# Substitutions in a nanobody designed against an SCP2 domain-containing protein

Target, an SCP2 domain-containing protein: MATIEECRAALEKLSDNMQHAEGDVRTAAALDRSVSCHITDLDVTFAGRLQGGRIHVHDTIQGPPSEKAQIRLAMTGDDLVALVGGELHFAKAWGSGRVKLHAGVRDLLVLRKLL

Starting nanobody, numbered sequentially along the chain: QVQLVESGGGLVQPGGSLRLSCVDSRSTGIILMMNWYRQAPGKERELVAALVRDGRRGYADSVKGRFTISRDNAKNTVYLQMRDLKPEDTAVYYCNLWIASRGGEEPWGQGTQVTVSS

A model of the two together, with the target as the first chain:
């Protein structure tokens, strides 16, 4: 039920939340990666970059991601909104298959601290 | 709350081998990652090896080619096979799991001492 605009707003909020994450801000600031988030029920991909502890969305693409980002997420729009709103825990969502995440092994340990 | 139990450490000569074990007898969640860390005196705990749920493995450069992380699902056991051990590998080794049902940080066990000395 989430719209494209609600998903875009959720990604901005996620970026803001990552800026306020406790702990290792220097580790998060060092991470510089291409990212994509495929919104599976809308079949839209937000493509961008995680840099300096922020997510910068550069493109909105119809369909699945056209290039392999270094960090790749896939979920429904409602699940994205729920994650950002704190109603859905990332580790649970990834473990259950509601959220798909592909990232390098060391990047996963950094993302564990941010999410 | 179940604490992970590490075992298999000991005193070994340079060039030797050890196999560390980590038993998780009470996990009720999905394991996303299984990790081995080590901590030498006066140093920070460092990642040694990781096994992601999707089967990918990662290793610290200092141990790549000498250490292998693995899992035996039937025994709920995570292993670290260490070969060609060097004095620099001397440390307390810890197992750590990222479990989906818990969120946040996972508990640490007491660890198992590995000492490589002639």
């Amino acid at each position: 039920m989430a719209t494209i605009e609600e998903c875009r707003a959720a990604l901005e909020k996620l970026s803001d939340n990552m800026q306020h994450a406790e702990g290792d801000v220097r580790t998060a600031a060092a991470l510089d990666r291409s990212v994509s988030c495929h919104i599976t029920d809308l079949d839209v991909t937000f493509a961008g970059r995680l840099q300096g502890g922020r997510i910068h969305v550069h493109d909105t693409i119809q369909g699945p991601p056209s290039e392999k980002a270094q960090i790749r997420l896939a979920m429904t729009g409602d699940d994205l909104v729920a994650l950002v709103g704190g109603e859905l825990h990332f580790a649970k969502a990834w473990g259950s298959g509601r959220v798909k995440l592909h990232a390098g092994v060391r990047d996963l340990l950094v993302l564990r601290k941010l999410l | 709350q179940v604490q992970l139990v590490e075992s298999g450490g000991g005193l070994v000569q340079p060039g030797g081998s050890l196999r560390l074990s980590c038993v998780d007898s009470r996990s009720t969640g999905i394991i996303l990652m299984m990790n081995w860390y080590r901590q030498a005196p006066g140093k920070e705990r460092e990642l040694v090896a990781a096994l992601v749920r999707d089967g990918r493995r990662g290793y610290a450069d200092s141990v790549k080619g000498r250490f292998t992380i693995s899992r035996d699902n039937a025994k709920n056991t995570v292993y670290l096979q260490m070969r060609d051990l060097k004095p620099e590998d001397t440390a307390v080794y810890y197992c750590n799991l990222w479990i989906a049902s818990r969120g946040g940080e996972e508990p640490w066990g007491q660890g198992t001492q590995v000492t490589v000395s002639s």

All structures and binding effects described here were computed rather than measured, and experiments might show otherwise.

1. Y59H/L97W gave a predicted gain over the starting nanobody and became the parent sequence. Before and after substitution, binder position 59 only grazed target R106, and position 97 only grazed target R112. The new contacts arose elsewhere: binder R53 hydrogen-bonded to the backbone of target G95, and binder E106 packed against target R112 and formed a salt bridge with it. The benefit may therefore have been indirect, and could not be assigned to either substitution.

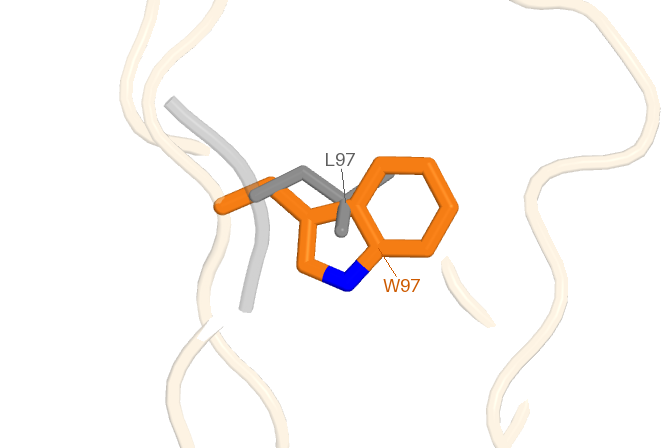
Binder L97W, with the old side chain gray and the new one orange; target residues, blue in close-ups, are too distant to be drawn here. Each close-up shows one of several predicted models, with close polar atoms joined by dashes; a bond that most other predictions lack is treated as absent in the text.

2. I30K/G103E was computed to be unfavorable. In CDR1, I30 had packed against target G95, whereas lysine hydrogen-bonded to that residue's backbone. In CDR3, glutamate turned a marginal contact with target H89 into packing. However, binder R53 lost its own hydrogen bond to G95, and binder E106 lost a salt bridge to target K113. These losses may have outweighed the additions.

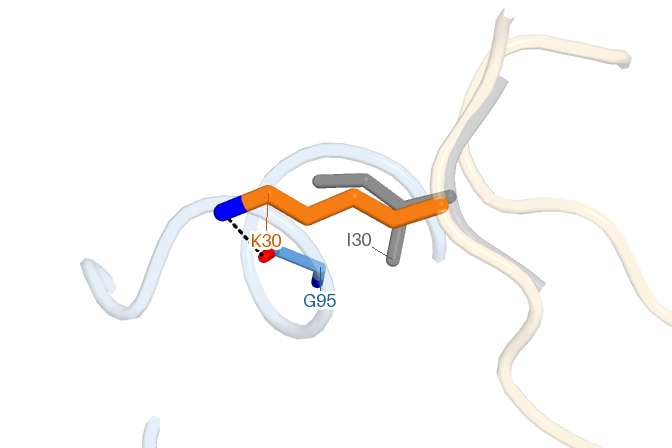
Binder I30K with target G95.

3. G29L/R102E strengthened the modelled interaction, and both substitutions were carried forward. Binder position 29 made no stable target contact as glycine or leucine. R102 in CDR3 had made none either, but glutamate packed against target H89 and K92, with a backbone hydrogen bond to the first and a salt bridge to the second. Replacing a positive charge with a negative one near a lysine was the likelier explanation, although it was not tested alone.

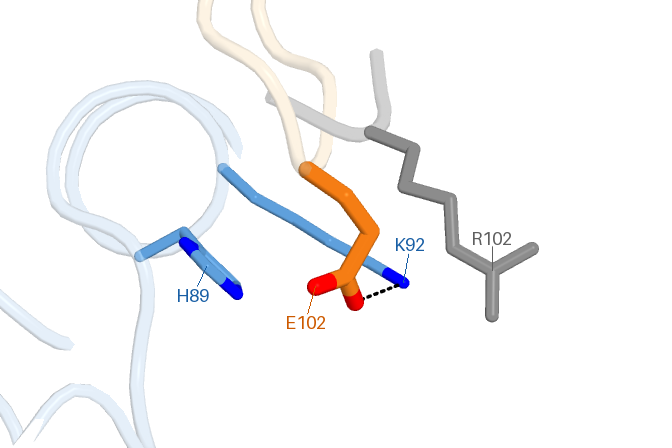
Binder R102E with target H89 and K92.

4. M33L/R53W left predicted binding about the same, and the parent sequence was retained. Leucine at binder position 33 lay against target L108 and L109 as methionine had, consistent with either aliphatic side chain suiting this hydrophobic patch. Tryptophan at position 53 exchanged the hydrogen bond to the target G95 backbone for packing against W94 and G95, possibly an even trade.

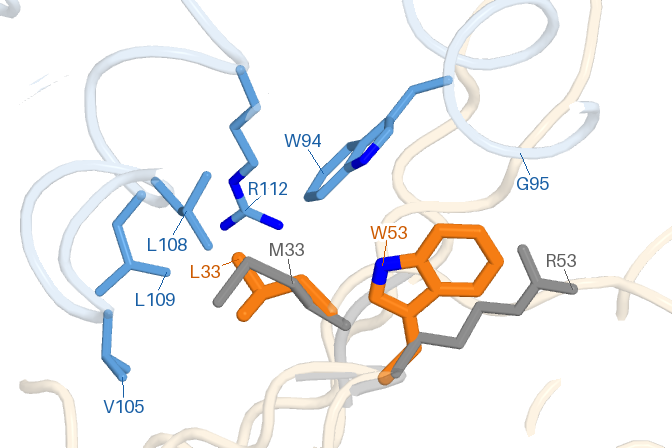
Binder M33L/R53W with target W94, G95, V105, L108, L109 and R112.

5. W97G/A100M produced a predicted loss. Binder A100 had only brushed target A91, K92 and G95, while methionine packed against K92, G95 and S96. Position 97 remained at the margin of target R112. These contacts did not explain the loss, though replacing a large aromatic residue with glycine could have loosened the base of CDR3.

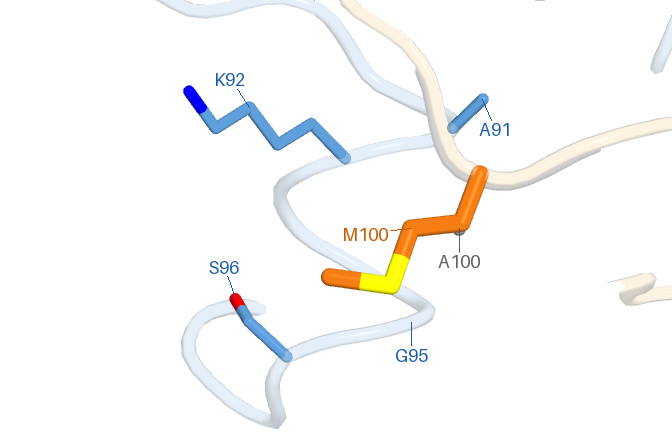
Binder A100M with target A91, K92, G95 and S96.

6. M33L/I99L was computed to be neutral and was not adopted. Binder L33 again preserved the packing against target L108 and L109, and position 99 made little contact with target A91 as either isomer. Both substitutions conserved hydrophobic character and approximate size, which fitted the unchanged contacts.

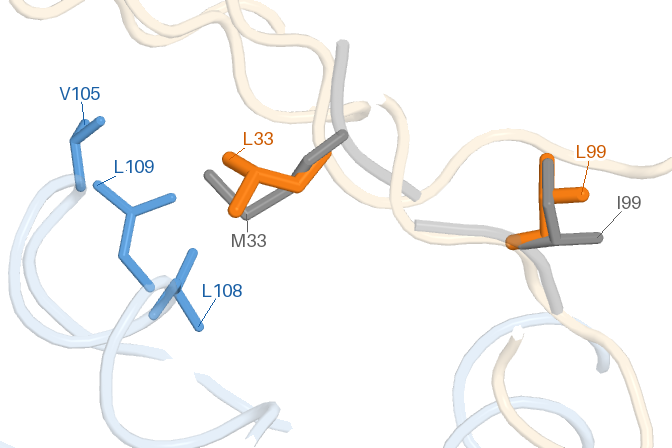
Binder M33L/I99L with target V105, L108 and L109.

7. V52F/E102L caused a large predicted loss. Phenylalanine in CDR2 contacted target V105 and L108 as valine had, but binder M33 no longer packed against L108, perhaps because the ring crowded the patch. Leucine at binder position 102 lost all the contacts that glutamate had made with target H89 and K92, including the salt bridge. Either change could have contributed.

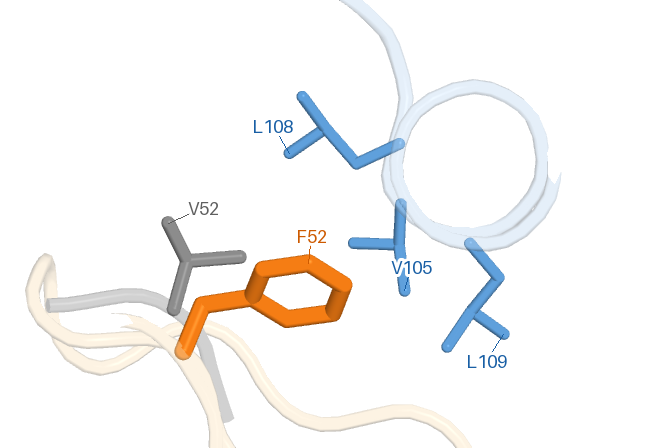
Binder V52F with target V105, L108 and L109.

8. With L32V/R57F, the modelled interaction became weaker. L32 in CDR1 had packed against both target A91 and W94, but the shorter valine reached only W94. Binder position 57 stayed peripheral to target V105. New packing of binder M33 against target V105, and of binder V52 against target W94, did not rescue the mutant. The reduced reach at position 32 was a plausible cause.

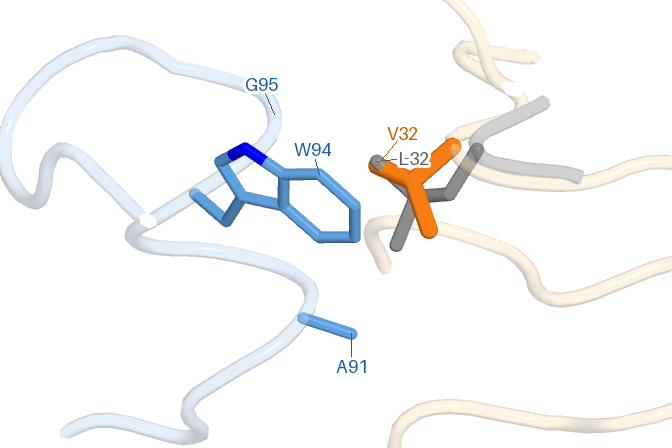
Binder L32V with target A91, W94 and G95.

9. I30T/L32Q was computed to be strongly unfavorable. In the parent sequence, I30 lightly touched target G95, and L32 rested against target A91 and W94. The mutant could not be placed reliably on the target, so its contacts were unknown. Both substitutions made CDR1 more polar, which would be expected to suit this nonpolar surface poorly.

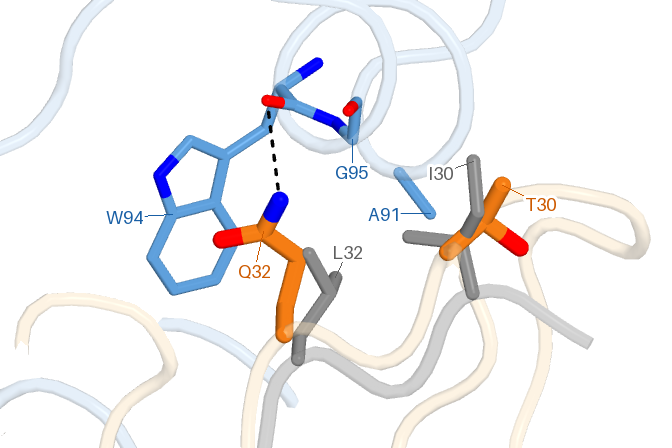
Binder I30T/L32Q with target A91, W94 and G95.

10. A predicted loss followed from R53P/E102R. Proline, which cannot donate a hydrogen bond, lost the link to the target G95 backbone, and neighboring binder V52 stopped packing against target L108. Arginine restored at binder position 102 still lay against target H89, but lacked the backbone hydrogen bond to it and the salt bridge to target K92. This agreed with a preference for an acid there, although proline may also have distorted CDR2.

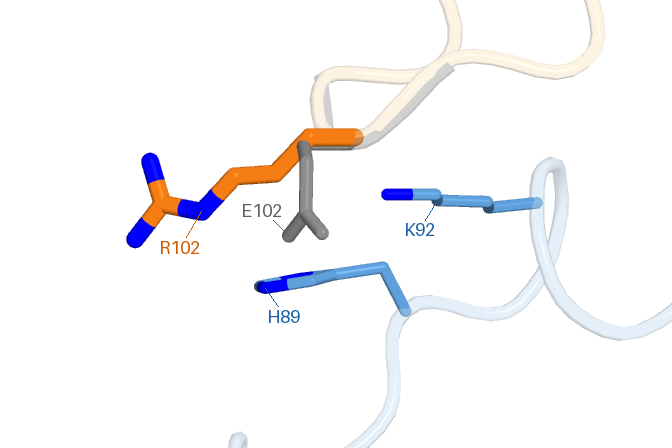
Binder E102R with target H89 and K92.

11. R56Q/S101G made the modelled interaction much weaker. Glutamine kept the hydrogen bond to the target A103 backbone, added one to V105, and packed against G104 and V105. Binder G101 and W97 gained backbone hydrogen bonds to target H89 and R112, respectively. Against this, binder E102 lost its contacts with H89, binder E106 stopped packing against R112, and two binder acids, E105 and D24, came close together. The flexible glycine may have let CDR3 rearrange unfavorably, but removal of the charge at position 56 could also have mattered.

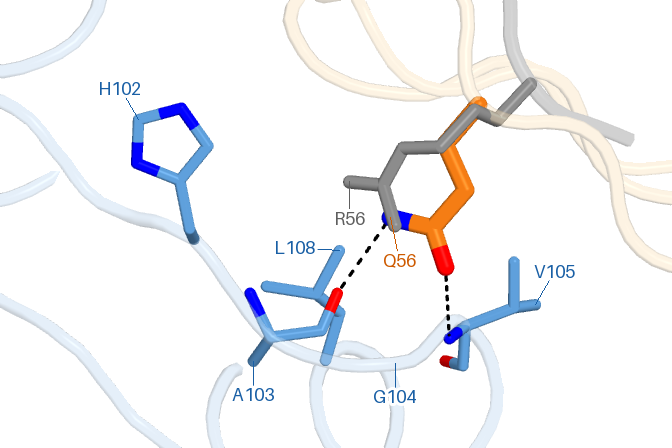
Binder R56Q with target H102, A103, G104, V105 and L108.

12. E102D/E106L was unfavorable in the predictions. Aspartate retained the contacts with target H89 and the salt bridge to K92, though not the packing against K92. Binder E106 had packed against and formed salt bridges with target R112 and K113, whereas leucine had no lasting contact. Losing these charge pairs probably outweighed the gains elsewhere, which included a salt bridge between binder D61 and target R106.

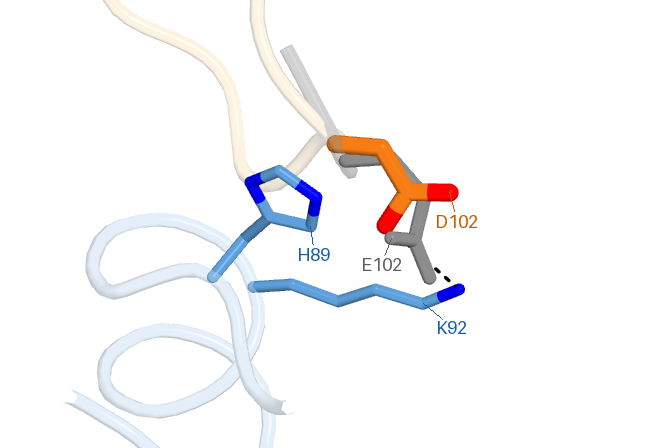
Binder E102D with target H89 and K92.

13. R56K/S101T brought no appreciable predicted change, so the parent sequence stood. Lysine kept the positive charge but lost the hydrogen bond to the target A103 backbone, suggesting that this bond was dispensable. Threonine, like serine, only skimmed target A91 and K92. Elsewhere, binder M33 and R53 gained packing against target V105 and G95, respectively, while binder W98 lost its packing against target A91 and binder E102 its hydrogen bond to target H89.

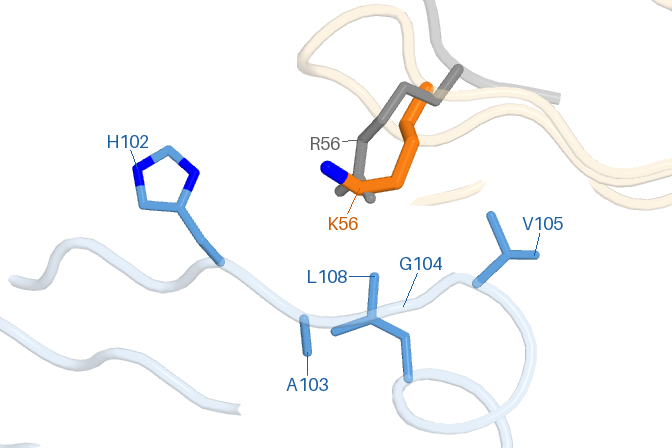
Binder R56K with target H102, A103, G104, V105 and L108.

14. The modelled interaction weakened with A50V/S101V. Valine at binder position 50 packed against target V105 and L109, which alanine had scarcely reached, but framework residue L47 lost its packing against L109. Position 101 remained marginal, while adjacent binder E102 lost its backbone hydrogen bond to target H89. The added bulk may have displaced existing contacts instead of filling empty space.

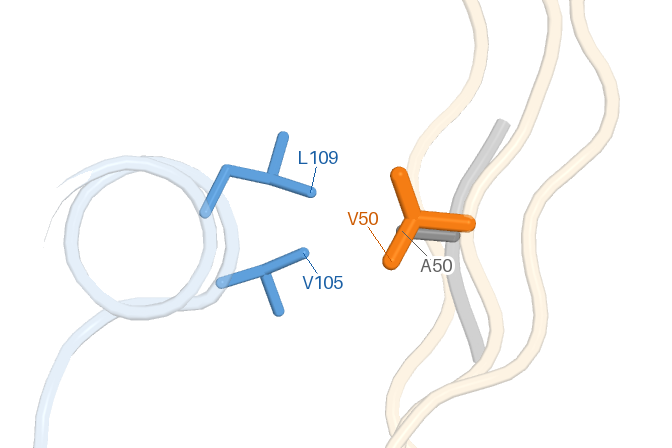
Binder A50V with target V105 and L109.

15. L32F/I99L resulted in a large predicted loss. Phenylalanine kept the contacts with target A91 and W94 and extended to G95, but binder W98 no longer packed against target F90 and A91. Position 99 stayed peripheral. Because I99L had been tolerated in mutant 6, the likelier cause was the larger ring at position 32 competing with W98 for the same surface.

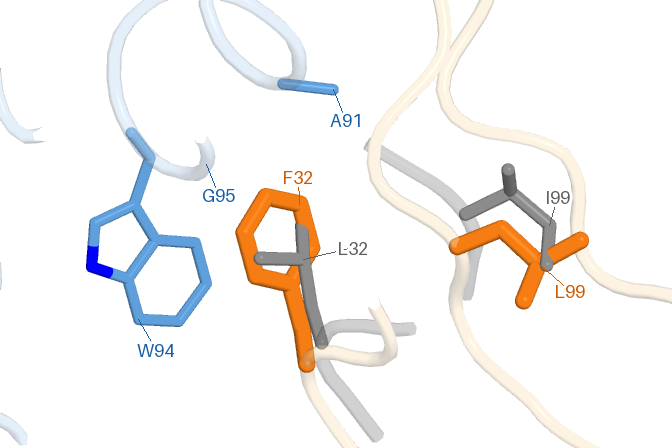
Binder L32F/I99L with target A91, W94 and G95.

16. G58D/I99L was computed to be favorable and became the parent sequence. G58 in CDR2 had hardly contacted target V105, whereas aspartate packed against V105 and R106 and formed a salt bridge with R106. Binder R56 also gained packing against V105, although binder E102 lost its backbone hydrogen bond to target H89. With L99 still only grazing target A91, the new charge pair was the most plausible source of the gain.

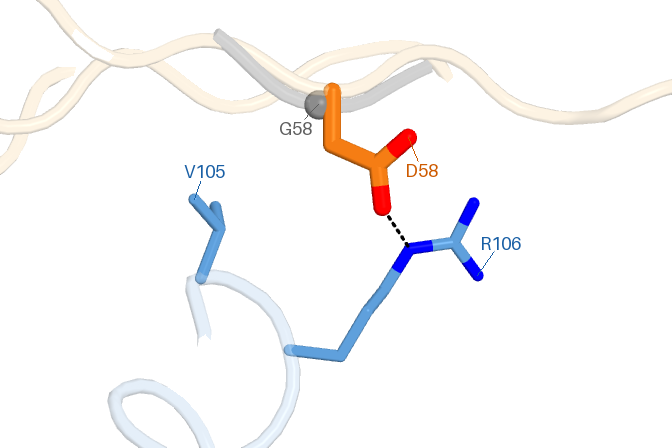
Binder G58D with target V105 and R106.

17. L99W/E102H led to a predicted loss. Tryptophan remained at the edge of target A91, and histidine packed against target H89 as glutamate did in this parent sequence. Binder W97 gained a backbone hydrogen bond to target R112, but binder E106 lost its packing and salt bridge with target K113. A shift in CDR3, or the removal of negative charge near target K92, may have been responsible.

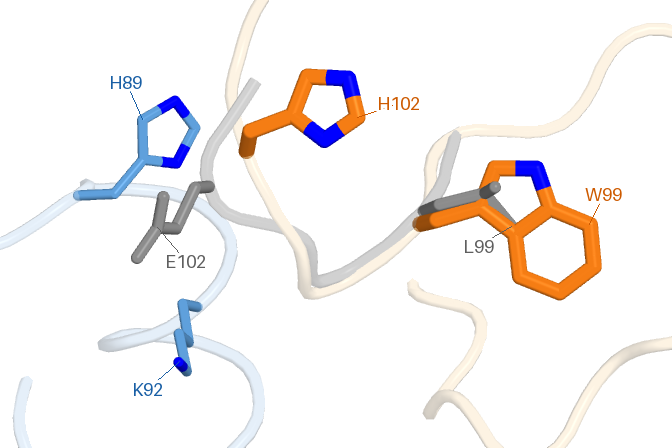
Binder L99W/E102H with target H89 and K92.

18. D58T/G104L greatly weakened the modelled interaction. Threonine kept the packing against target V105 but lost both packing and salt bridge with R106. Binder L104 pressed against target A91 and R112, where glycine had only brushed A91. Binder W98 shifted from target F90 toward L108, L109 and L115, binder N96 lost its hydrogen bond to R112, and binder L47 lost its packing against R106. Both the missing charge and a rearranged CDR3 may have contributed.

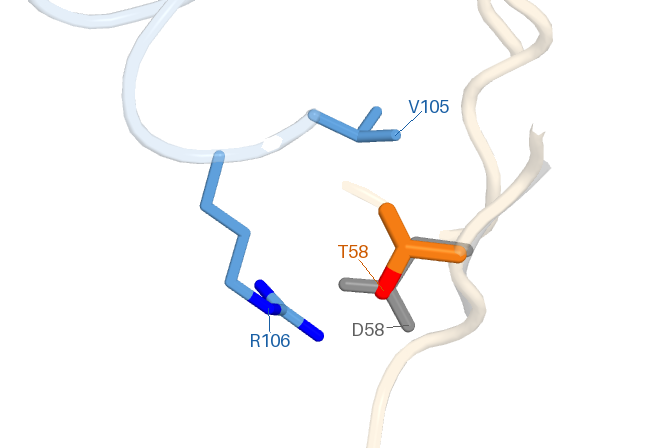
Binder D58T with target V105 and R106.

19. D58E/E102D was computed to be roughly neutral and was not carried forward. Glutamate at binder position 58 reproduced the packing against target V105 and R106 and the salt bridge to R106. Aspartate at position 102 kept the packing against target H89, and recovered the backbone hydrogen bond to it and the salt bridge to target K92. Binder L47 and H59 lost contacts with R106. Charge appeared to matter more than side-chain length at the two substituted positions.

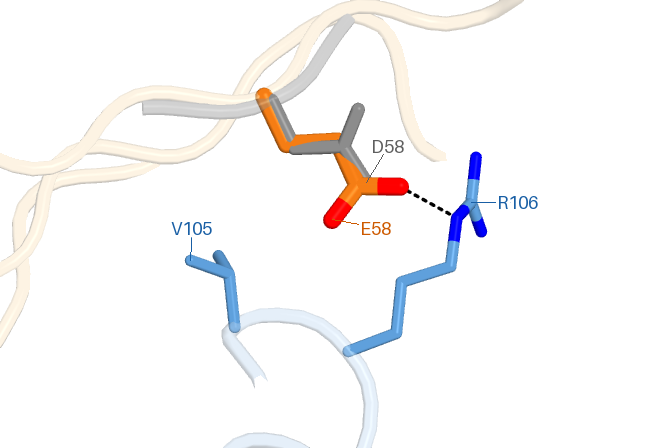
Binder D58E with target V105 and R106.

The best design overall was mutant 16, which carried G29L/G58D/Y59H/L97W/I99L/R102E. It showed a large predicted gain over the starting nanobody, and its interface was modelled with confidence.

Final sequence: QVQLVESGGGLVQPGGSLRLSCVDSRSTLIILMMNWYRQAPGKERELVAALVRDGRRDHADSVKGRFTISRDNAKNTVYLQMRDLKPEDTAVYYCNWWLASEGGEEPWGQGTQVTVSS

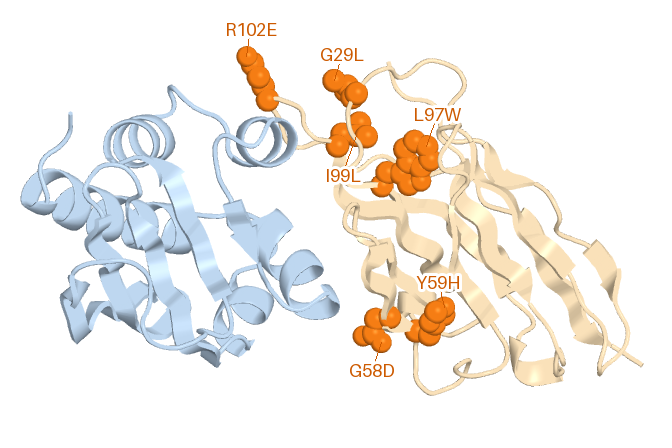
The whole final complex, with the target pale blue, the binder pale orange and the side chains that differ from the start shown as orange spheres.

Taken together, the predictions favored a closely fitted hydrophobic center. Binder L32 and W98 covered target A91 and W94, with W98 also reaching F90 and R112, while binder M33, L47 and V52 covered the helical patch formed by target V105, L108 and L109. Leucine appeared best suited to position 32, since mutants with a smaller, larger or polar residue there all fared worse. Position 33 accepted methionine or leucine. Hydrogen bonds ran from binder Y37 and N96 to target R112, and from binder R53 and R56 to the target backbone at G95 and A103, though the latter two bonds appeared replaceable.

Around this center, the predictions favored acidic side chains facing the target's basic residues: aspartate or glutamate at binder position 58 for target R106, either acid at position 102 near target H89 and K92, and glutamate at position 106 for target R112 and K113. They disfavored mutants that removed these acids, made binder positions 30 and 32 polar, added bulk at 32, 50, 52 or 104, or introduced glycine at 97 or 101 or proline at 53. Because substitutions were made in pairs, these preferences remained inferences. Added contacts often brought no predicted benefit when established ones were lost alongside them.